Target, leucine-rich repeat-containing protein 51 from Sauria: MQDLLTEEPRPGLKAIRHSNGGRLLTQAVRLNNNTLNDLTDFPDIMEKLLEYPRDIYWIDLSFNDLPNIDPVLATYYNLRNLNLHGNSIQQLTEVDKLAVLPHLRNLTLHGNPIEEEKGYRSYVLSTLPQLKSFDFSGVTKLDRTNAAVWRRMNIKPKVIRKRRDDY

Starting design, an 87-residue minibinder: SISAGIRYEMYQIAKKAARKGEFDGLSEEEAKELLLKNFKEFLKEKMKEKNGITEEEYEEYVKVFKQFVDDHIEDLMFGKPLIQPIN

Here is the predicted structure of the unmutated complex.
């Protein structure tokens, strides 16, 4: 952990800025290729490393062993980019956990078992209308139309309770 | 053009090799060849299955995997800080 804070900038890149307390001023982090199978410690680590952890807007968790989308990711309300490709996420409904993120623009999930699910792209796009890119591919108007049709045909509406006839 | 199941296995083959230290002592080119060998073995088993992949699909998937390896080999071979802040 501490060695990450002392890495020198490469030529042609901006130096990573620190606050007076030594925390990083960046709001973008990569944890790709780290054998992570849960995010239990993620928020505590962010609080220790970053001056403004609530302002994280960019996270790369690709090439880990995450079995689900941890709801903690939805607490980073400014999140714009989330890379989850190359993990072990299985169920389409995991995507529902990201729907509350109003600024989420870019998501990747390819290379997970979830990609094998019927209607994968349509489910994601219809669940996350805020996305501009999915799996590194721009979301077109045609994509949105197709996903909406797919959702109407394949996702049952919530059970509607029988209305009272007293009126 | 590559099926989602084959894509998942591409990621698993790459991750498994990296985590078992199979790249230790190898050049980048040798590591790419190791990954390609492992993926071809997987595809050959898939060709043996009922309704398995065709020879045309095999050749296409090998091409896709070569590009995938070129894109990711540096990250897979070399140690990274656990967390990398980016500008």
């Amino acid at each position: 952990m501490q060695d990450l804070l002392t890495e020198e900038p490469r030529p042609g890149l901006k130096a990573i800025r620190h606050s007076n307390g030594g925390r990083l001023l960046t709001q973008a982090v990569r944890l790709n290729n780290n054998t992570l199978n849960d995010l239990t410690d993620f928020p505590d680590i962010m609080e220790k490393l970053l001056e403004y952890p609530r302002d994280i807007y960019w996270i790369d968790l690709s090439f880990n062993d995450l079995p689900n989308i941890d709801p903690v990711l939805a607490t980073y309300y400014n999140l714009r980019n989330l890379n989850l490709h190359g993990n072990s996420i299985q169920q389409l409904t995991e995507v529902d956990k990201l729907a509350v993120l109003p600024h989420l623009r870019n998501l990747t999930l390819h290379g997970n078992p979830i990609e094998e699910e019927k209607g994968y792209r349509s489910y994601v796009l219809s669940t996350l209308p805020q996305l501009k890119s999915f799996d590194f591919s721009g979301v077109t108007k045609l994509d949105r139309t197709n996903a909406a049709v797919w959702r109407r045909m394949n996702i049952k509406p919530k059970v509607i309770r029988k209305r009272r006839d007293d009126y | 053009s590559i099926s989602a199941g084959i894509r998942y296995e591409m990621y698993q083959i790459a991750k498994k090799a990296a985590r078992k230290g199979e790249f230790d002592g190898l050049s980048e080119e040798e590591a790419k060849e190791l990954l390609l060998k492992n993926f071809k073995e997987f595809l050959k088993e898939k060709m043996k299955e009922k309704n398995g992949i065709t020879e045309e699909e095999y050749e296409e998937y090998v091409k896709v995997f070569k590009q995938f390896v070129d894109d990711h080999i540096e990250d897979l071979m070399f140690g990274k800080p656990l967390i990398q802040p980016i500008n």

The site lay mostly on the target's loops, around Phe63. The binder's first helix ran from target Glu115 and Glu116, past His110 and Gly86, to Asp65, while its third helix set Phe68, His72 and Leu76 against Phe63. The binder's tail followed the target strand from Ala28 to Arg30. All structures and effects described here were computed rather than measured, and real binding may differ.

The first mutant combined Arg19→Leu and Leu76→Tyr. Arg19 had touched target Thr35 and formed a salt bridge with Asp65, while Leu76 had rested on Phe63. Predicted binding was much weaker, and the starting design remained the current lead. No reliable pose emerged, so the lost charge pair and crowding at Phe63 were both only possible causes.

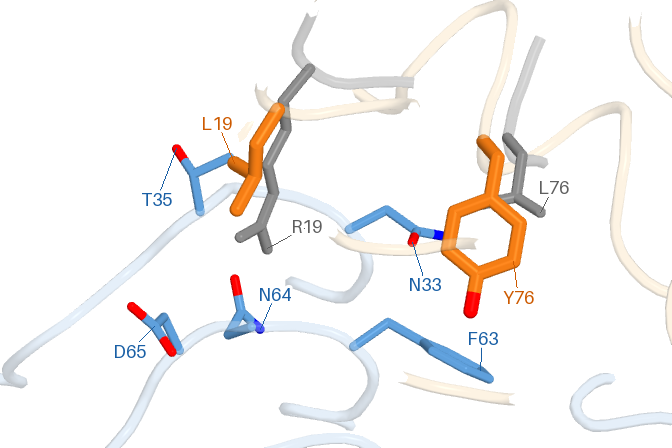
Arg19→Leu and Leu76→Tyr near target Thr35, Phe63 and Asp65, with old side chains gray, new ones orange and target residues blue. Each close-up shows one of several predicted models, with close polar atoms joined by dashes; some don't hold up in repeat predictions, and the text doesn't count them.

Arg19→Leu was next paired with Gln84→His in the tail, where Gln84 had lain against target Arg30, their backbones hydrogen bonded. The calculation strongly disfavored the pair and could not place the binder with confidence. The missing Asp65 salt bridge was again a suspect, though its effect was not isolated.

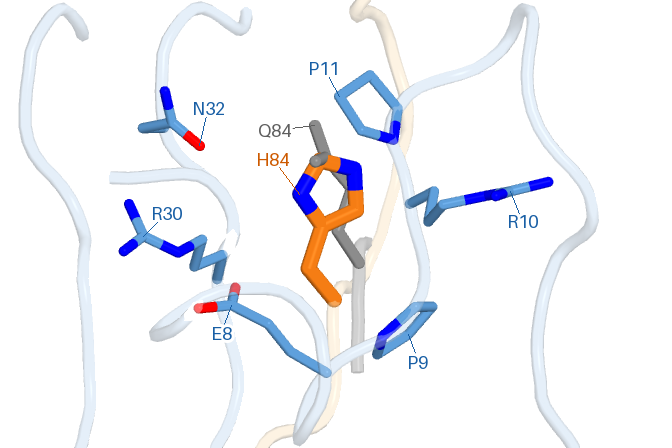
Gln84→His beside target Arg30 and Asn32.

Tyr8→Gly removed a first-helix ring that had covered target Asn112 and Pro113, and Arg19→Lys changed the partner of Asp65. Predicted affinity fell sharply, leaving the pose uncertain. Lysine kept the charge but may have lacked arginine's reach, and glycine could have cost both packing and helix stability.

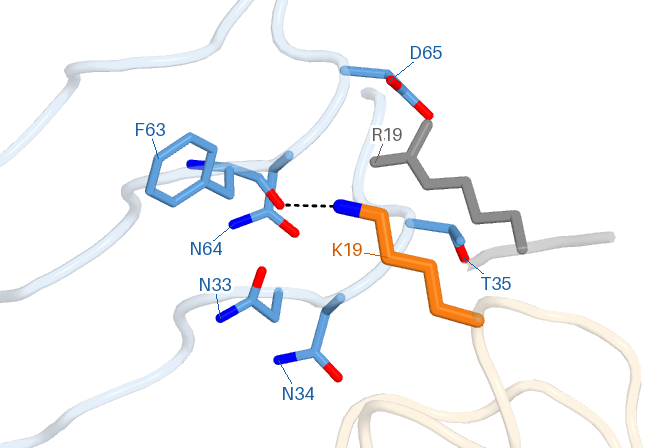
Arg19→Lys near target Thr35 and Asp65.

Another mutant made Tyr8→Phe over target Asn112 and Pro113, together with Asn87→Ile at the binder's C-terminus, which had grazed target Leu13 through Ile16. Predicted binding was essentially unchanged, and neither mutation was kept. Phe8 held the same contacts as tyrosine, and Ile87 leaned on target Lys14. The tyrosine hydroxyl appeared dispensable, at least in this pairing.

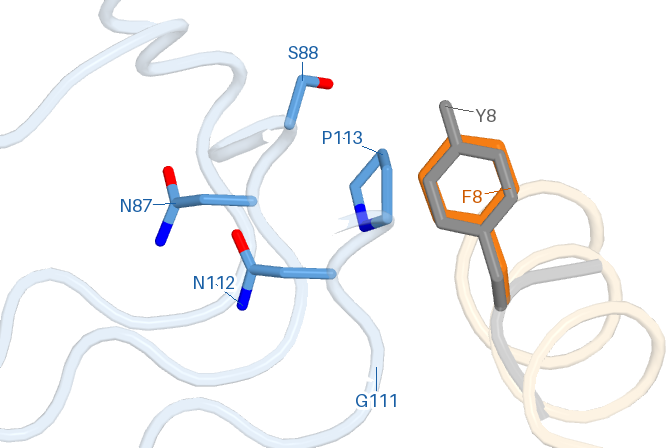
Tyr8→Phe beside target Asn112 and Pro113.

Tyr11→Gln came with Arg19→Ala, which removed the charge facing target Asp65. Tyr11, in the first helix, had sat among target Phe63, His85, Gly86, His110 and Gly111, hydrogen bonding to His110. These mutations were predicted to diminish binding greatly. No dependable complex was obtained, but glutamine probably could not cover the surface that the ring had.

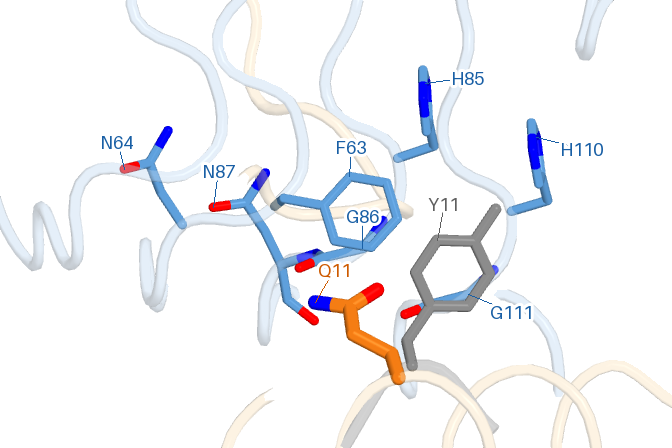
Tyr11→Gln laid onto the earlier design's pose, among target Phe63, His85 and His110.

Tyr8→Phe returned above target Asn112 and Pro113, now with Gln12→Ser one helical turn along, where glutamine had only brushed target Asn87. Predicted affinity decreased steeply, and the binder had no clear placement. Since Phe8 had been tolerated before, Gln12 may have mattered more than its contacts suggested, or Ile87 may have offset a cost in the earlier mutant.

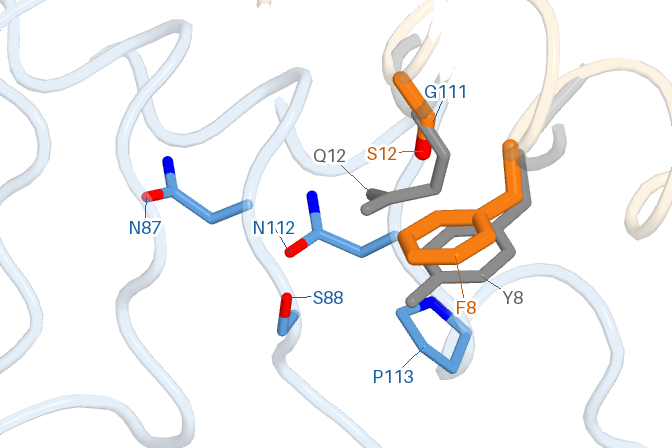
Tyr8→Phe and Gln12→Ser near target Asn87, Asn112 and Pro113.

Tyr11→Ser replaced the ring between target Phe63 and His110, while Arg19→Lys altered the side chain bridging to Asp65. This mutant was heavily disfavored by the calculation. Its pose was unresolved; serine plausibly left a gap in the middle of the interface, though lysine may have contributed.

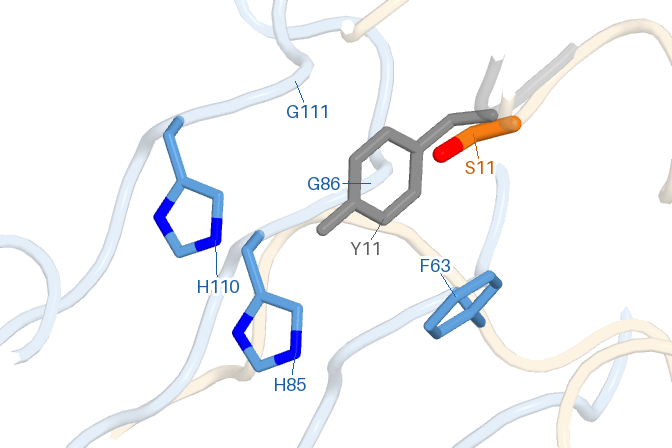
Tyr11→Ser laid onto the earlier design's pose, with target Phe63, Gly86 and His110.

Tyr8→Thr and Gln84→Val changed the residues lying on target Pro113 and Arg30, respectively. Binding was predicted to be far weaker, with no trustworthy contacts to inspect. Threonine is small and a poor helix former, and valine lacks glutamine's polar reach, so either could have been responsible.

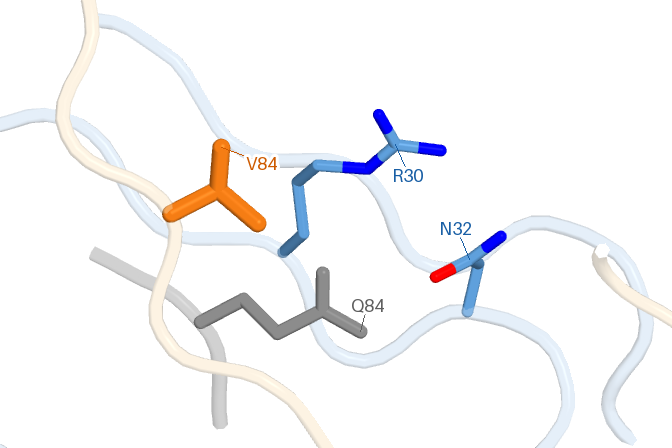
Gln84→Val laid onto the earlier design's pose, beside target Arg30 and Asn32.

Tyr11→His put a different ring between target Phe63 and His110. It came with Lys80→Arg, at a loop position that had skimmed target Arg30 and Asn32. Predicted affinity decreased, though less than in the other Tyr11 mutants. His11 kept most of the packing but lost the His85 contact and the hydrogen bond to His110, and binder Arg7 slipped off target Gly111. Arg80 made only glancing contacts, so the smaller ring seemed the likelier cause.

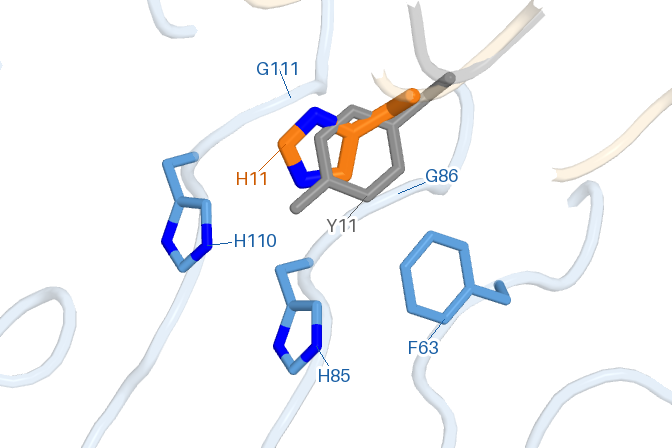
Tyr11→His among target Phe63, His85, Gly86, His110 and Gly111.

Tyr8→Glu, over target Asn112 and Pro113, was combined with Ile83→Met in the tail. Ile83 had nestled against target Val29, Leu31, Ile45 and Leu49. The result was a large drop in predicted binding and no settled pose. Glutamate may have been repelled by nearby target Glu115 and Glu116, and flexible methionine may have fitted the hydrophobic patch less well.

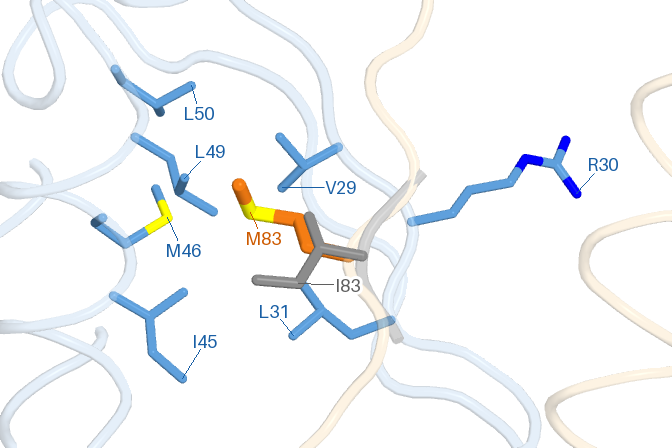
Ile83→Met near target Val29, Leu31, Ile45 and Leu49.

Lys15→Thr and Arg19→Met replaced both first-helix partners of target Asp65. Lys15 had also lain across Phe63 and hydrogen bonded to the backbone of Asn64 and Gly86. The calculation disfavored this mutant by a wide margin and gave no convincing complex. Neither new side chain could form a salt bridge, which offered a likely explanation.

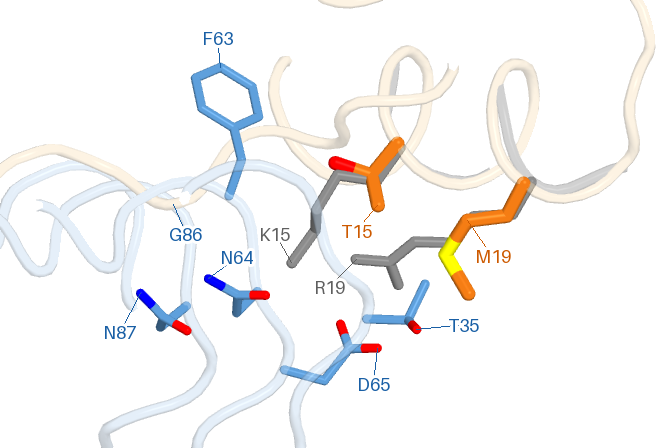
Lys15→Thr and Arg19→Met laid onto the earlier design's pose, near target Asn64, Asp65 and Gly86.

Ala4→Tyr and Lys15→Tyr added rings to the first helix, where Ala4 had sat against target Glu115 and Glu116 and Lys15 had paired with Asp65. Predicted binding weakened drastically, and the binder's position became uncertain. Tyrosine may have been too bulky at position 4, or unable to replace the lysine's charged interactions at position 15.

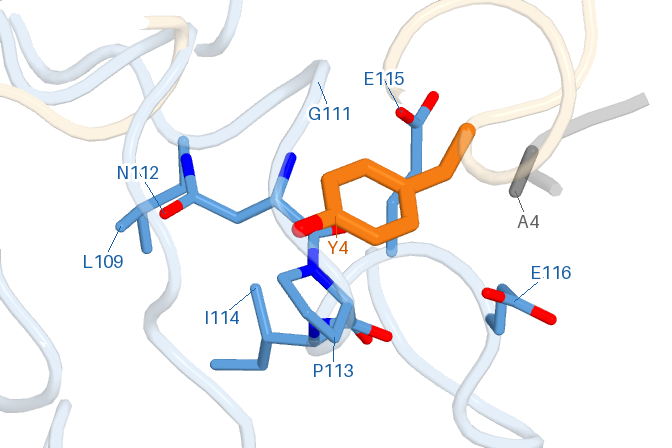
Ala4→Tyr laid onto the earlier design's pose, near target Pro113, Glu115 and Glu116.

Tyr8→Asn and Ile83→Arg placed polar groups where the binder had met target Pro113 and the patch around Leu31. Together they were predicted to diminish binding severely. No firm pose resulted, but burying a charge among hydrophobic residues would probably have been costly, as might losing the ring.

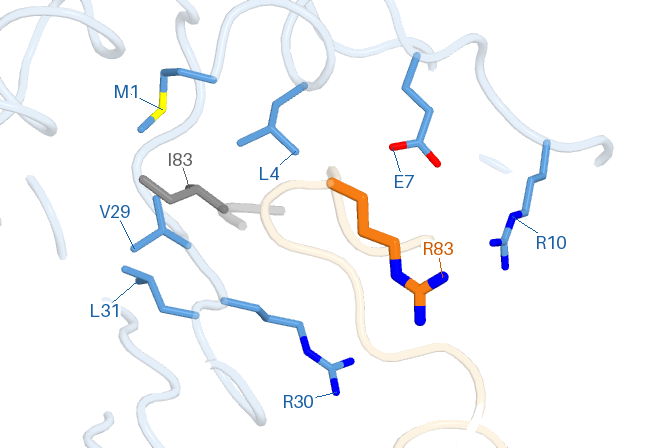
Ile83→Arg laid onto the earlier design's pose, near target Val29, Arg30 and Leu31.

Pro81→Gly and Leu82→Ile changed neighbors in the tail. Pro81 had made faint contact with target Glu7 and Asn34, while Leu82 had rested on Asn34 and hydrogen bonded to it through the binder's backbone. Predicted affinity increased, and this mutant became the current lead. Gly81 now made the backbone hydrogen bond to Asn34, and Ile82 met Glu7. Replacing proline frees a backbone NH and adds flexibility, which may have helped the tail settle, although the mutations were not tested separately.

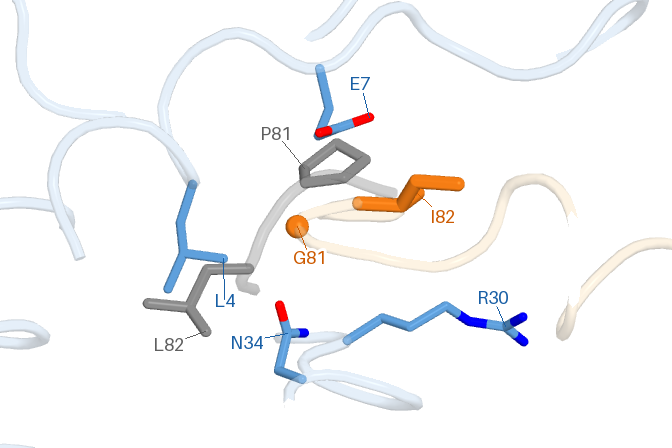
Pro81→Gly and Leu82→Ile near target Glu7 and Asn34, with the old binder laid onto the new pose.

On that background, Lys15→Tyr changed a partner of target Asp65, and Gly81→Tyr changed the residue newly bonded to target Asn34. Predicted binding was far weaker than for the current lead, and both were dropped. With no reliable structure, the loss of lysine's polar network could not be separated from the loss of glycine's freedom.

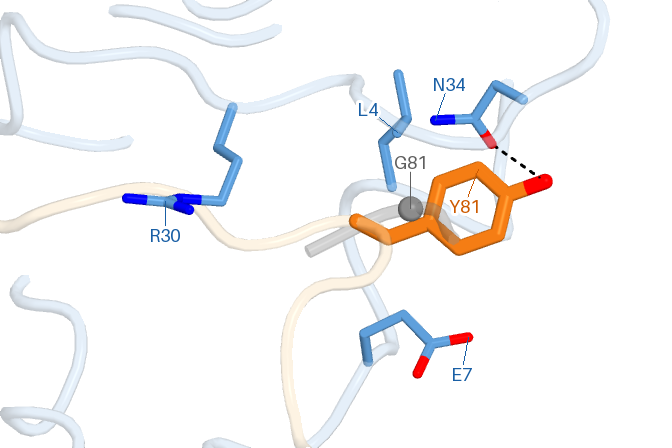
Gly81→Tyr near target Glu7, Arg30 and Asn34.

Leu34→Ala, in the binder's second helix, was paired with Asp75→Leu in the third. Leu34 had no persistent target contact, whereas Asp75 had formed a salt bridge with target Arg30. The calculation favored this mutant, making it the current lead. Leu75 lay against target Asn32, Asn33 and Phe63, and its backbone hydrogen bonded to Asn33, as that of Leu76 had in the preceding lead. Binder Tyr8 also gained contact with target Gly111. Better cover around Phe63 may have outweighed the lost salt bridge, though Ala34, still without steady contact, could have acted through the fold.

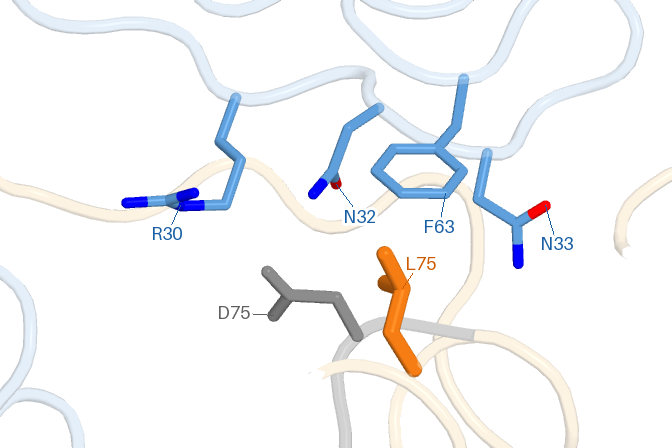
Asp75→Leu among target Arg30, Asn32, Asn33 and Phe63.

Gly5→Ser and Phe23→Leu followed. Gly5, in the first helix, had scarcely reached target Glu116, and Phe23 lay in a loop with no lasting target contact. The pair was predicted to boost binding and was carried into the current lead. Ser5 rested against Glu116, while Leu23 stayed out of the interface. The added contact or a steadier helix may have helped; the contacts did not reveal any role for Leu23.

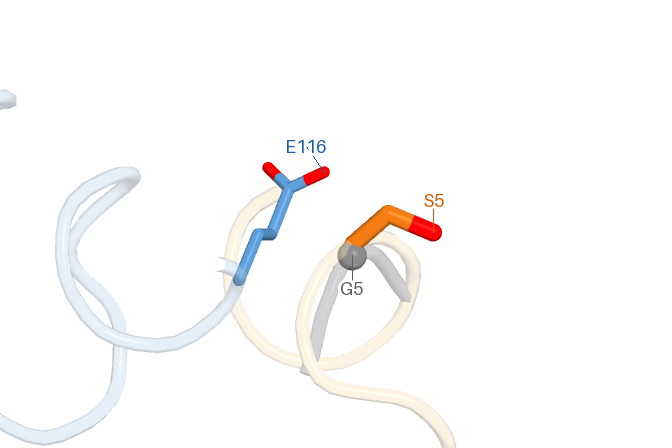
Gly5→Ser beside target Glu116.

Lys15→Tyr and Arg19→Phe exchanged the basic residues at target Asp65 for aromatic ones. Predicted affinity fell far below that of the current lead, which was retained. No credible pose was found, consistent with this acidic, polar spot needing positive partners.

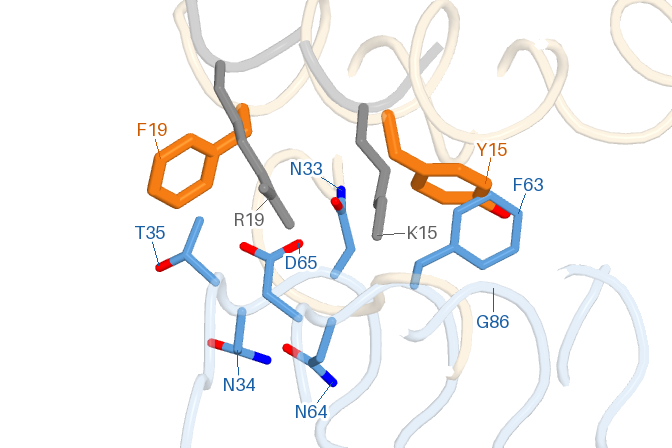
Lys15→Tyr and Arg19→Phe laid onto the earlier design's pose, near target Thr35, Phe63 and Asp65.

The best design overall carried Gly5→Ser, Phe23→Leu, Leu34→Ala, Asp75→Leu, Pro81→Gly and Leu82→Ile. Its predicted binding was much stronger than that of the starting design, and its interface was modelled with confidence.

Final sequence: SISASIRYEMYQIAKKAARKGELDGLSEEEAKEALLKNFKEFLKEKMKEKNGITEEEYEEYVKVFKQFVDDHIELLMFGKGIIQPIN

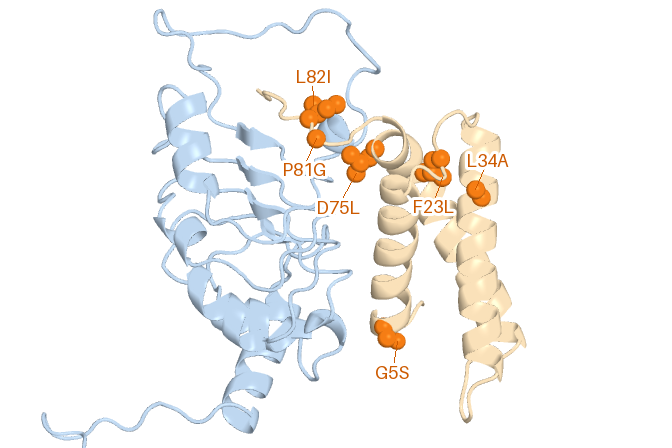
The whole final complex, with the target pale blue, the binder pale orange and side chains that differ from the start as orange spheres.

The predictions favored a first helix that kept its aromatic and basic face. Tyr11 filled the space between target Phe63 and His110, Lys15 and Arg19 paired with target Asp65, and Arg7, never varied, paired with target Glu115. Position 8 appeared to need a ring over target Asn112 and Pro113, and in the final design its tyrosine also hydrogen bonded to target Ser88. Small residues, Ala4 and Ser5, sat against target Glu116.

Elsewhere, the favored design surrounded target Phe63 with Phe68, His72, Leu75 and Leu76. Its tail offered a flexible Gly81 to target Asn34, a hydrophobic Ile83 to Leu31 and Leu49, a polar Gln84 to Arg30, and Ile86 to Ala28 and Trp58.

The calculation disfavored every mutant that replaced binder Tyr11, Lys15 or Arg19, even with histidine at 11 or lysine at 19. The same held for those that removed the ring at position 8 or altered Ala4, Gln12, Ile83 or Gln84. Because mutations always came in pairs, each of these preferences remained an inference. The predicted gains came from leaving those residues in place while adjusting the tail and adding packing beside them.